The target was a T9SS type A sorting domain-containing protein from the Bacteroidota/Chlorobiota group.

Target sequence: MGEIPENYSIQQNYPNPFNPSTKFTFSLPEENKVVINVFNAMGELVKEIDKGILSHGYFEQDFEMGTESSGMYFCQVLCTNTISGRTKSLTIKMVLMK

Starting antibody Fv, with VH and VL each numbered sequentially: VH: EVKLVESGGGLVKPGGSLKLSCAASGFDIDDYAMSWVRQTADKRLEWVASIIPEDFARYSGSVKGRFTISRDIARNILYLQMSSLRSEDTAMYYCARTLNIDGRFDYWGQGTLVTVSA VL: DVVVTQTPLSLPVSLGDQASISCRSSQSLLNKLGHNLLEWYLQKPGQSPKLLIYKASNRFSGVPDRFSGSGSGTDFTLKISRVEAEDLGVYYCFQALHKPYTFGGGTKLEIK

Predicted complex (target, then binder):
């Protein structure tokens, strides 16, 4: 299990800009239902990754966007605490450069 | 214990200006999209503007060029600067936290009333 | 602009009744990932709106299971299986796919 993070956090994806693959890390201080959403600059949802229920810890997420156009994207890690139902959103900007 | 409190509404003449504030607590506004939604006297709701992380702003056509959405991350405050006000801008203005980029308004304030009248 | 039309405009009920509210969009609300970007809100008297349903059928946290949303594309329905007094107010649908994003005109759920 490793260390228990003190806070919710997200790190910038690497590589950035990317083509067509990248990865980022995020941390959970407690158990959450986690969904990762990727939006384009128009605000359209272009990718959704349902992680299910994750315990506390540090997580790495890889993804690939070869079917999408070059441009700016927003990656949101949306966390819902499994006990309280409270939400936490973590967002980074990513640049796809084919 | 998410809480949103709007202020700055009031009576203003056509062509005038007004700046609305929304004080947020229980979360960091830098982590979410934030929106203004207004409600006219006939109870119709209208999306007005949204701002997403990195201060990227989006506007309805009816307010584009006249309204500016902005935020002060250090004070955790969302703003709506309104200028060139018209009678049709008369409404209750709500601040809303936004889980999707421009939708899924999970928390709303109680609103601040703007009346535009000669 | 995408027009979202709610029917009925007023829905008188007795407590305990099933209620059904329709929302029709002038354009499809299905995005390229297969999600219907249609939301339902309730505004109780004297209150701000509250989120009930997102993506057409997902209940938001804390929303009772007597509320259910359904539909796809252009036609959507909110059902309340057993109306309680706390359910009274104005229901709005909201489309979140096509800019500018638009609300329906509202349906007032009230006691018969």
């Amino acid at each position: 299990m490793g260390e228990i993070p003190e806070n919710y956090s997200i790190q910038q994806n690497y590589p950035n800009p990317f083509n067509p693959s990248t990865k980022f890390t995020f941390s959970l201080p407690e158990e959450n239902k986690v969904v990762i959403n990727v939006f384009n600059a128009m605000g359209e949802l272009v990718k959704e990754i349902d992680k299910g229920i994750l315990s506390h810890g540090y997580f790495e997420q890889d993804f690939e966007m070869g079917t999408e156009s070059s441009g700016m994207y927003f990656c949101q890690v949306l966390c819902t605490n499994t006990i309280s139902g409270r939400t936490k959103s973590l967002t980074i900007k990513m640049v796809l450069m084919k | 214990e998410v809480k949103l409190v709007e202020s700055g509404g009031g009576l203003v003449k056509p062509g005038g200006s007004l700046k609305l504030s929304c004080a947020a607590s229980g979360f960091d506004i830098d982590d979410y999209a934030m929106s203004w939604v207004r409600q006219t006297a006939d109870k119709r709701l209208e999306w007005v503007a949204s701002i997403i992380p990195e201060d990227f702003a989006r506007y309805s056509g009816s307010v584009k060029g006249r309204f500016t959405i902005s935020r002060d991350i250090a004070r955790n405050i969302l703003y709506l600067q309104m200028s060139s006000l018209r009678s049709e801008d008369t409404a209750m203005y709500y601040c809303a936290r936004t889980l999707n980029i421009d939708g899924r308004f999970d928390y709303w304030g109680q609103g601040t009333l703007v009346t535009v009248s000669a | 602009d995408v027009v979202v039309t709610q029917t009925p405009l007023s829905l008188p009920v007795s407590l305990g009744d099933q209620a059904s509210i329709s929302c029709r969009s002038s354009q499809s609300l299905l995005n390229k990932l297969g999600h219907n970007l249609l939301e339902w809100y309730l505004q109780k008297p004297g209150q701000s709106p509250k989120l009930l349903i997102y993506k057409a059928s997902n209940r938001f946290s804390g929303v009772p299971d007597r509320f259910s949303g359904s539909g796809s594309g252009t036609d959507f329905t909110l059902k309340i299986s057993r109306v309680e007094a706390e359910d009274l107010g104005v229901y709005y649908c909201f489309q979140a796919l096509h800019k500018p994003y638009t609300f329906g005109g509202g349906t007032k759920l009230e006691i018969k």

All structures and binding effects described here were predicted by computation, and none was measured experimentally.

## Candidate 1: VL 33 and 99

The predicted effect of VL Leu33→Phe with VL Lys99→Glu was strongly negative. In the parent sequence, Leu33 lay against target Leu45, Val46 and Lys47, while Lys99 grazed target Met42. The candidate could not be placed reliably on the target, so neither the bulkier ring nor the reversed charge could be singled out as the cause.

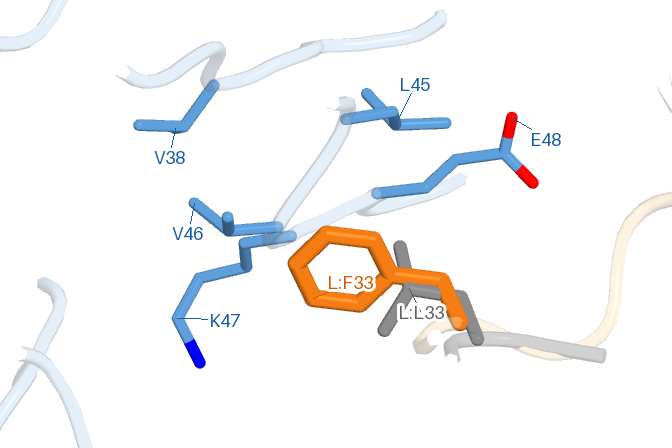
VL Leu33→Phe is overlaid on the parent pose near target Leu45, Val46 and Lys47, with the old side chain gray, the new one orange and target residues blue. In every panel, a dashed line is a polar contact in that particular model; the text follows the consensus of the predictions, so the two can differ.

## Candidate 2: VH 31 and 58

VH Asp31→Glu with VH Arg58→Ala was disfavored by the calculation. Glu31 preserved both the salt bridge to target Lys88 and the backbone hydrogen bond to target Ser89. Alanine, however, could not replace the hydrogen bond from Arg58 to the backbone of target Met42. That loss may have outweighed new contacts from VH Leu99 to target Leu78 and VH Asn100 to target Asn37.

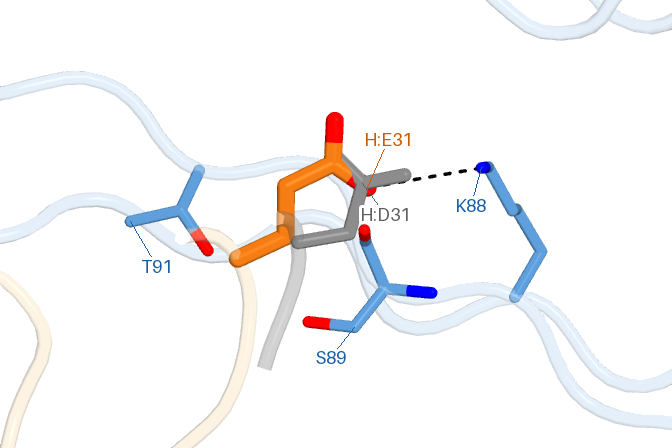
VH Asp31→Glu is shown with target Lys88, Ser89 and Thr91.

## Candidate 3: VL 32 and 99

Combining VL Lys32→Arg with VL Lys99→Pro left predicted binding essentially unchanged. Lys32 had no stable partner, whereas Arg32 reached target Val46 and formed salt bridges with target Glu44 and Glu68. Pro99 gave up only a faint contact with target Met42. The new ion pairs brought no net benefit, perhaps because charged groups pay a price for shedding water.

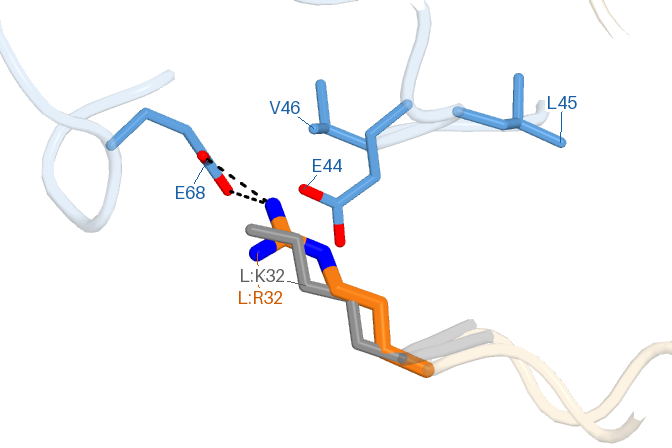
VL Lys32→Arg is shown with target Glu44, Val46 and Glu68.

## Candidate 4: VH 54 and 97

By the score, VH Glu54→Asn with VH Arg97→Tyr was inferior to the parent sequence. Glu54 had rested on target Phe74 and Lys93, but the shorter Asn54 only skimmed target Thr91, Ile92 and Lys93. Tyr97 lost the arginine's hydrogen bond to target Thr87. Elsewhere, VH Phe56 gained contact with target Phe74, and VH Ile101 left target Gly43. Either weakened site could have contributed.

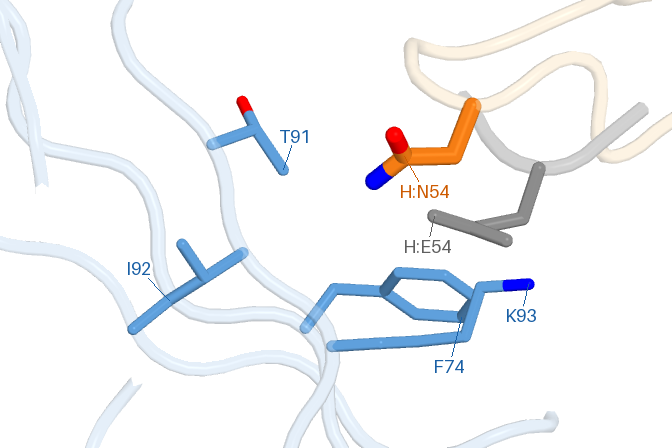
VH Glu54→Asn is shown with target Phe74, Thr91, Ile92 and Lys93.

## Candidate 5: VH 53 and VL 61

The calculation was indifferent to VH Pro53→Ser with VL Ser61→Gln. Ser53 traded the proline's packing on target Thr91 for a light touch on target Lys93, while the longer Gln61 firmed up a marginal contact with target Gly85. The changes may have canceled, or both may have mattered little.

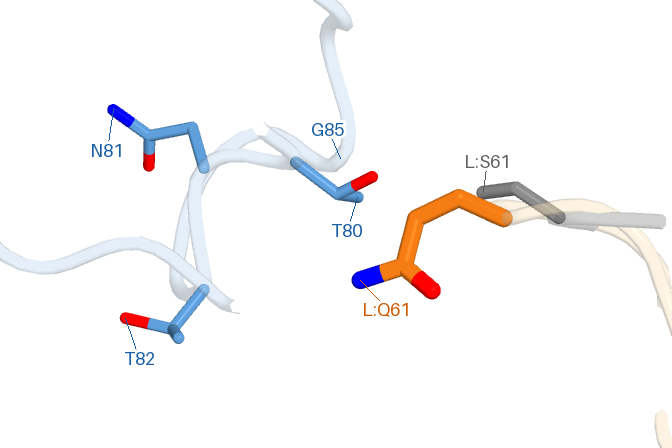
VL Ser61→Gln is shown with target Thr80, Asn81, Thr82 and Gly85.

## Candidate 6: VH 97 and 101

VH Arg97→Gly with VH Ile101→Leu was predicted to diminish binding sharply. Glycine removed the side chain that had hydrogen-bonded to target Thr87, and leucine shifted the branch point of a residue that had sat on target Phe39 and Gly43. No dependable pose emerged. Extra flexibility at the base of CDR-H3 was a possible cause, though this pair could not establish it.

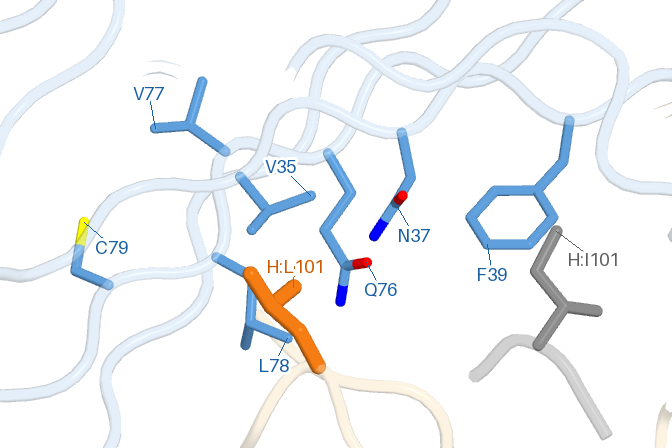
VH Ile101→Leu is overlaid on the parent pose near target Asn37, Phe39, Gln76 and Leu78.

## Candidate 7: VH 31 and 54

For VH Asp31→Asn with VH Glu54→Ala, the predicted effect was neutral. Asn31 lost the salt bridge to target Lys88, but its backbone hydrogen-bonded to target Thr91 as well as Ser89. Ala54 left target Phe74 and scarcely reached Lys93, while VH Leu99 picked up target Leu78 and VL Ser61 met target Gly85. Neither acid seemed essential, which cast suspicion on the Arg97 substitution in candidate 4.

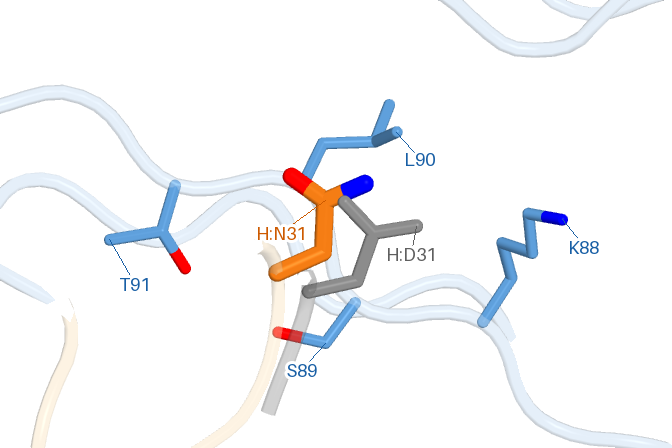
VH Asp31→Asn is shown with target Lys88, Ser89 and Thr91.

## Candidate 8: VH 54 and VL 35

VH Glu54→Phe with VL His35→Tyr was favored by the calculation. Phe54 added target Ile92 to the existing contacts with Phe74 and Lys93, and nearby VH Phe56 settled onto target Met72 and Phe74. Tyr35 retained the histidine's hydrogen bond to target Glu48 while also packing against that residue and Leu45. Both rings plausibly covered more nonpolar surface, although their contributions could not be separated. This candidate became the parent sequence.

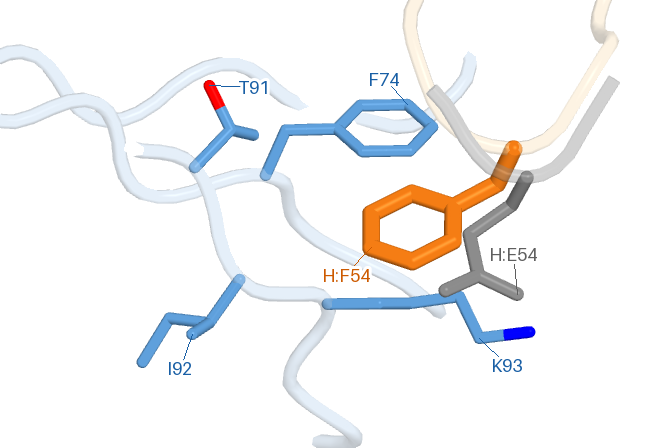
VH Glu54→Phe is shown with target Phe74, Thr91, Ile92 and Lys93.

## Candidate 9: VH 97 and VL 32

Pairing VH Arg97→Asp with VL Lys32→Tyr proved far inferior by the score. In the parent sequence, Arg97 bonded to target Thr87 and Lys32 just brushed target Glu44. The candidate's binding mode was too uncertain to interpret. A third setback involving Arg97 suggested that this residue mattered, but the tyrosine could have shared responsibility.

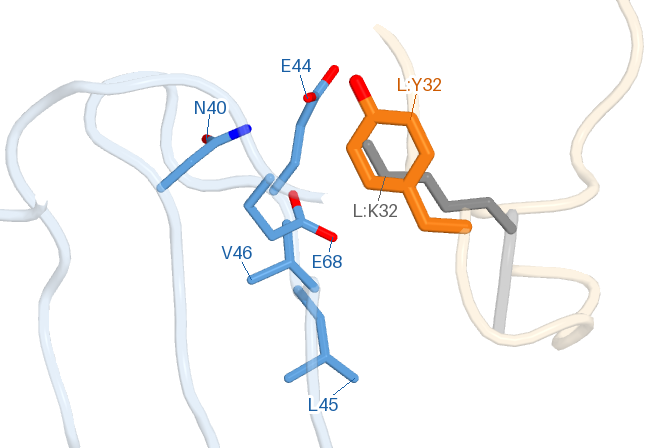
VL Lys32→Tyr is shown with target Glu44, Leu45, Val46 and Glu68.

## Candidate 10: VH 32 and 106

VH Tyr32→His with VH Asp106→Pro had a negative predicted effect. Tyr32 had hydrogen-bonded to the backbone of target Thr87 and Ser89 and leaned on Lys88 and Ser89, whereas the smaller histidine packed only against Thr87. Pro106 and VH Leu99 both lost touch with target Thr87. Gains elsewhere, including a salt bridge from VL Lys32 to target Glu68, apparently could not offset the thinner coverage of this strand or possible loop strain from proline.

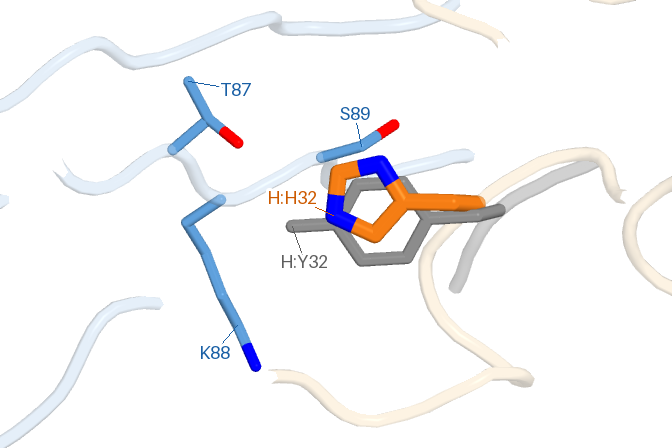
VH Tyr32→His is shown with target Thr87, Lys88 and Ser89.

## Candidate 11: VH 56 and 104

The calculation heavily disfavored VH Phe56→Asn with VH Arg104→Gly. Phe56 had covered target Met72 and Phe74, while Arg104 had hardly reached target Leu78. With no trustworthy pose, the explanation remained tentative: a small polar amide was probably a poor match for that hydrophobic patch, and glycine may also have loosened CDR-H3.

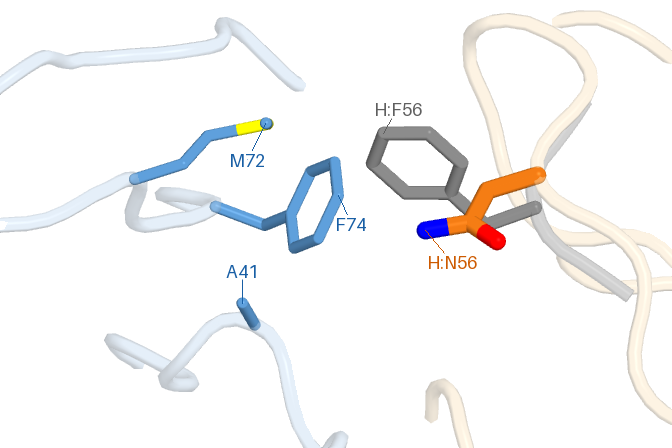
VH Phe56→Asn is shown with target Ala41, Met72 and Phe74.

## Candidate 12: VH 32 and 100

Together, VH Tyr32→Trp and VH Asn100→Thr were predicted to boost binding. Trp32 gave up the tyrosine's hydrogen bonds but spread across target Leu78, Thr87, Lys88 and Ser89. Thr100 made only glancing contacts where Asn100 had packed on target Phe39, and VH Asp102 now met that ring. VH Phe54 gained target Thr91, while VH Leu99 left target Thr87. Set beside the histidine result, this suggested that ring size mattered at position 32, though Thr100 may have helped. Both substitutions entered the parent sequence.

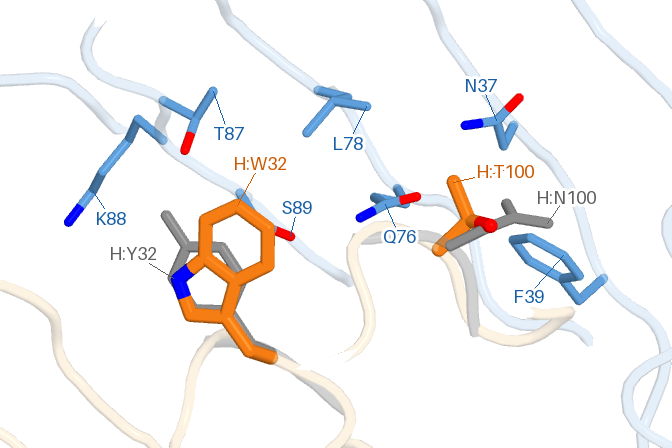
VH Tyr32→Trp and VH Asn100→Thr are shown with target Asn37, Phe39, Gln76, Leu78, Thr87, Lys88 and Ser89.

## Candidate 13: VH 56 and 101

VH Phe56→Tyr with VH Ile101→Met was superior by the score. Each residue kept its predecessor's partners: target Met72 and Phe74 for Tyr56, and target Phe39 and Phe74 for Met101. The contacts therefore did not explain the gain, although flexible methionine often fits well against aromatic rings. The pair was carried forward in the parent sequence.

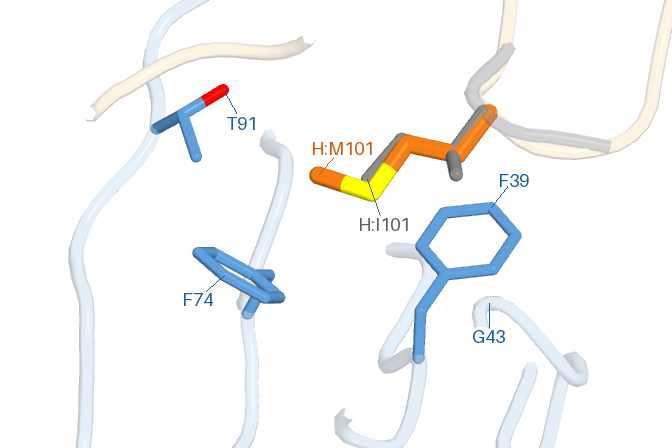
VH Ile101→Met is shown with target Phe39, Gly43, Phe74 and Thr91.

## Candidate 14: VH 56 and 58

A large negative effect was predicted for VH Tyr56→Lys with VH Arg58→Lys. Lys56 abandoned target Met72 and Phe74 and only grazed Ala41. At position 58, the hydrogen bond moved from the backbone of target Ala41 to that of Met42. VH Ile52, VH Asp102 and VL Lys99 also lost their respective contacts with target Phe74, Phe39 and Met42. As in candidate 11, removing the ring at 56 seemed a likely cause.

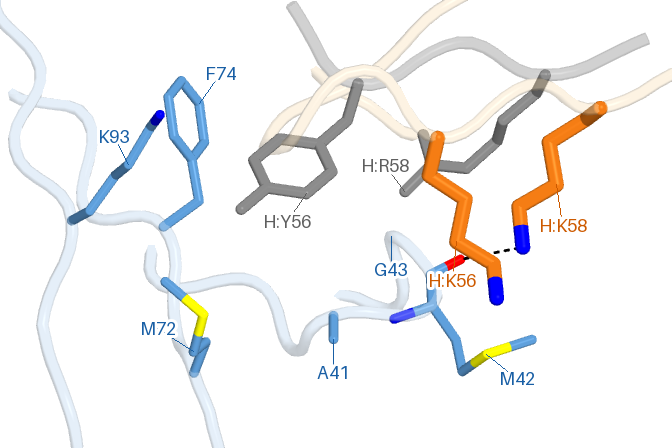
VH Tyr56→Lys and VH Arg58→Lys are shown with target Ala41, Met42, Met72 and Phe74.

## Candidate 15: VH 52 and VL 55

VH Ile52→Val with VL Lys55→Arg scored level with the parent sequence. Valine, one carbon shorter, loosened the contact with target Phe74, while arginine maintained the salt bridge to target Glu48. Both conservative changes appeared tolerable, at least in combination.

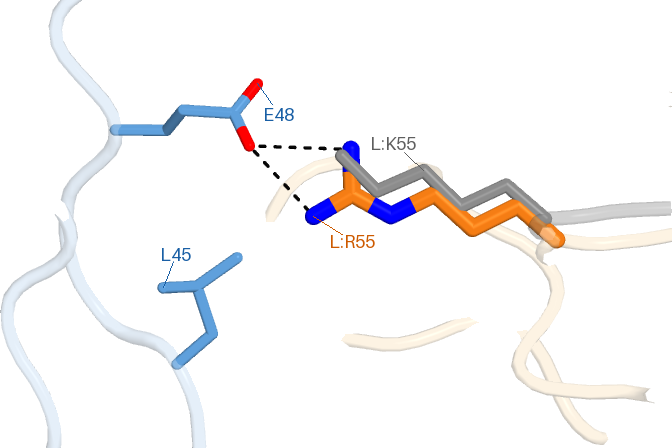
VL Lys55→Arg is shown with target Leu45 and Glu48.

## Candidate 16: VH 31 and 99

The substitutions VH Asp31→Ser and VH Leu99→Arg were predicted to diminish binding. Ser31 kept the contacts with target Ser89 and added a hydrogen bond to its backbone. Arg99 retained the backbone bond to target Gln76 and the packing on Leu78, and gained a hydrogen bond to Thr80. These contacts did not account for the decline, though placing a charge beside nonpolar Leu78 may have been costly.

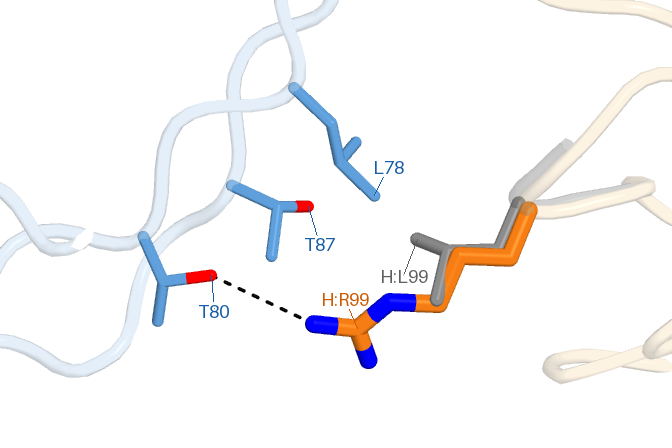
VH Leu99→Arg is shown with target Leu78, Thr80 and Thr87.

## The resulting design

Candidate 13 was the best overall, far superior to the start by the score and with a confidently modelled interface. It carried VH Tyr32→Trp, Glu54→Phe, Phe56→Tyr, Asn100→Thr and Ile101→Met, plus VL His35→Tyr.

Final sequence: VH: EVKLVESGGGLVKPGGSLKLSCAASGFDIDDWAMSWVRQTADKRLEWVASIIPFDYARYSGSVKGRFTISRDIARNILYLQMSSLRSEDTAMYYCARTLTMDGRFDYWGQGTLVTVSA VL: DVVVTQTPLSLPVSLGDQASISCRSSQSLLNKLGYNLLEWYLQKPGQSPKLLIYKASNRFSGVPDRFSGSGSGTDFTLKISRVEAEDLGVYYCFQALHKPYTFGGGTKLEIK

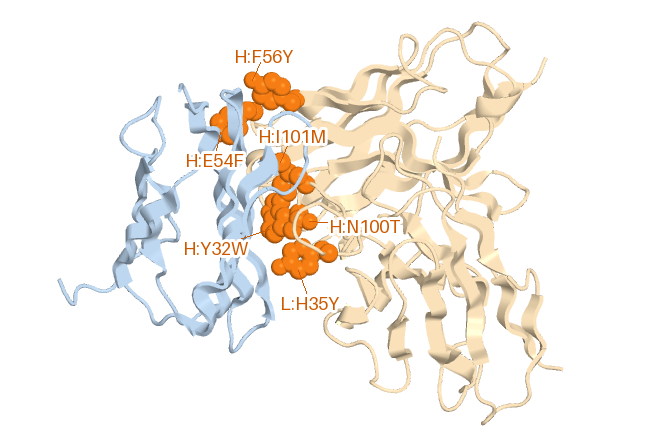
The whole final complex is shown with the target pale blue, the binder pale orange and side chains that differ from the start as orange spheres.

The predictions favored broad nonpolar coverage of the target's strands. Target Phe74 was central, met by aromatic VH Phe54 and Tyr56 and by hydrophobic VH Ile52 and Met101, the last also reaching target Phe39. A large ring at VH 32 suited target Leu78 and the Thr87 to Ser89 stretch, with VH Leu99 alongside. Around target Leu45 and Glu48, the favored design combined VL Leu33 for packing, VL Tyr35 for packing and hydrogen bonding, and a positive charge at VL 55.

The calculations also favored keeping VH Arg97, bonded to target Thr87, and VH Arg58, bonded to the backbone of the target's Ala41 and Met42 loop. Every candidate replacing either arginine fared worse, as did those with a nonaromatic polar residue at VH 56, a smaller ring at VH 32, or a new glycine or proline in CDR-H3. Because substitutions always came in pairs, these were patterns to avoid rather than isolated effects. Extra salt bridges and hydrogen bonds did not reliably improve predicted binding, whereas every favored candidate enlarged or preserved aromatic contact.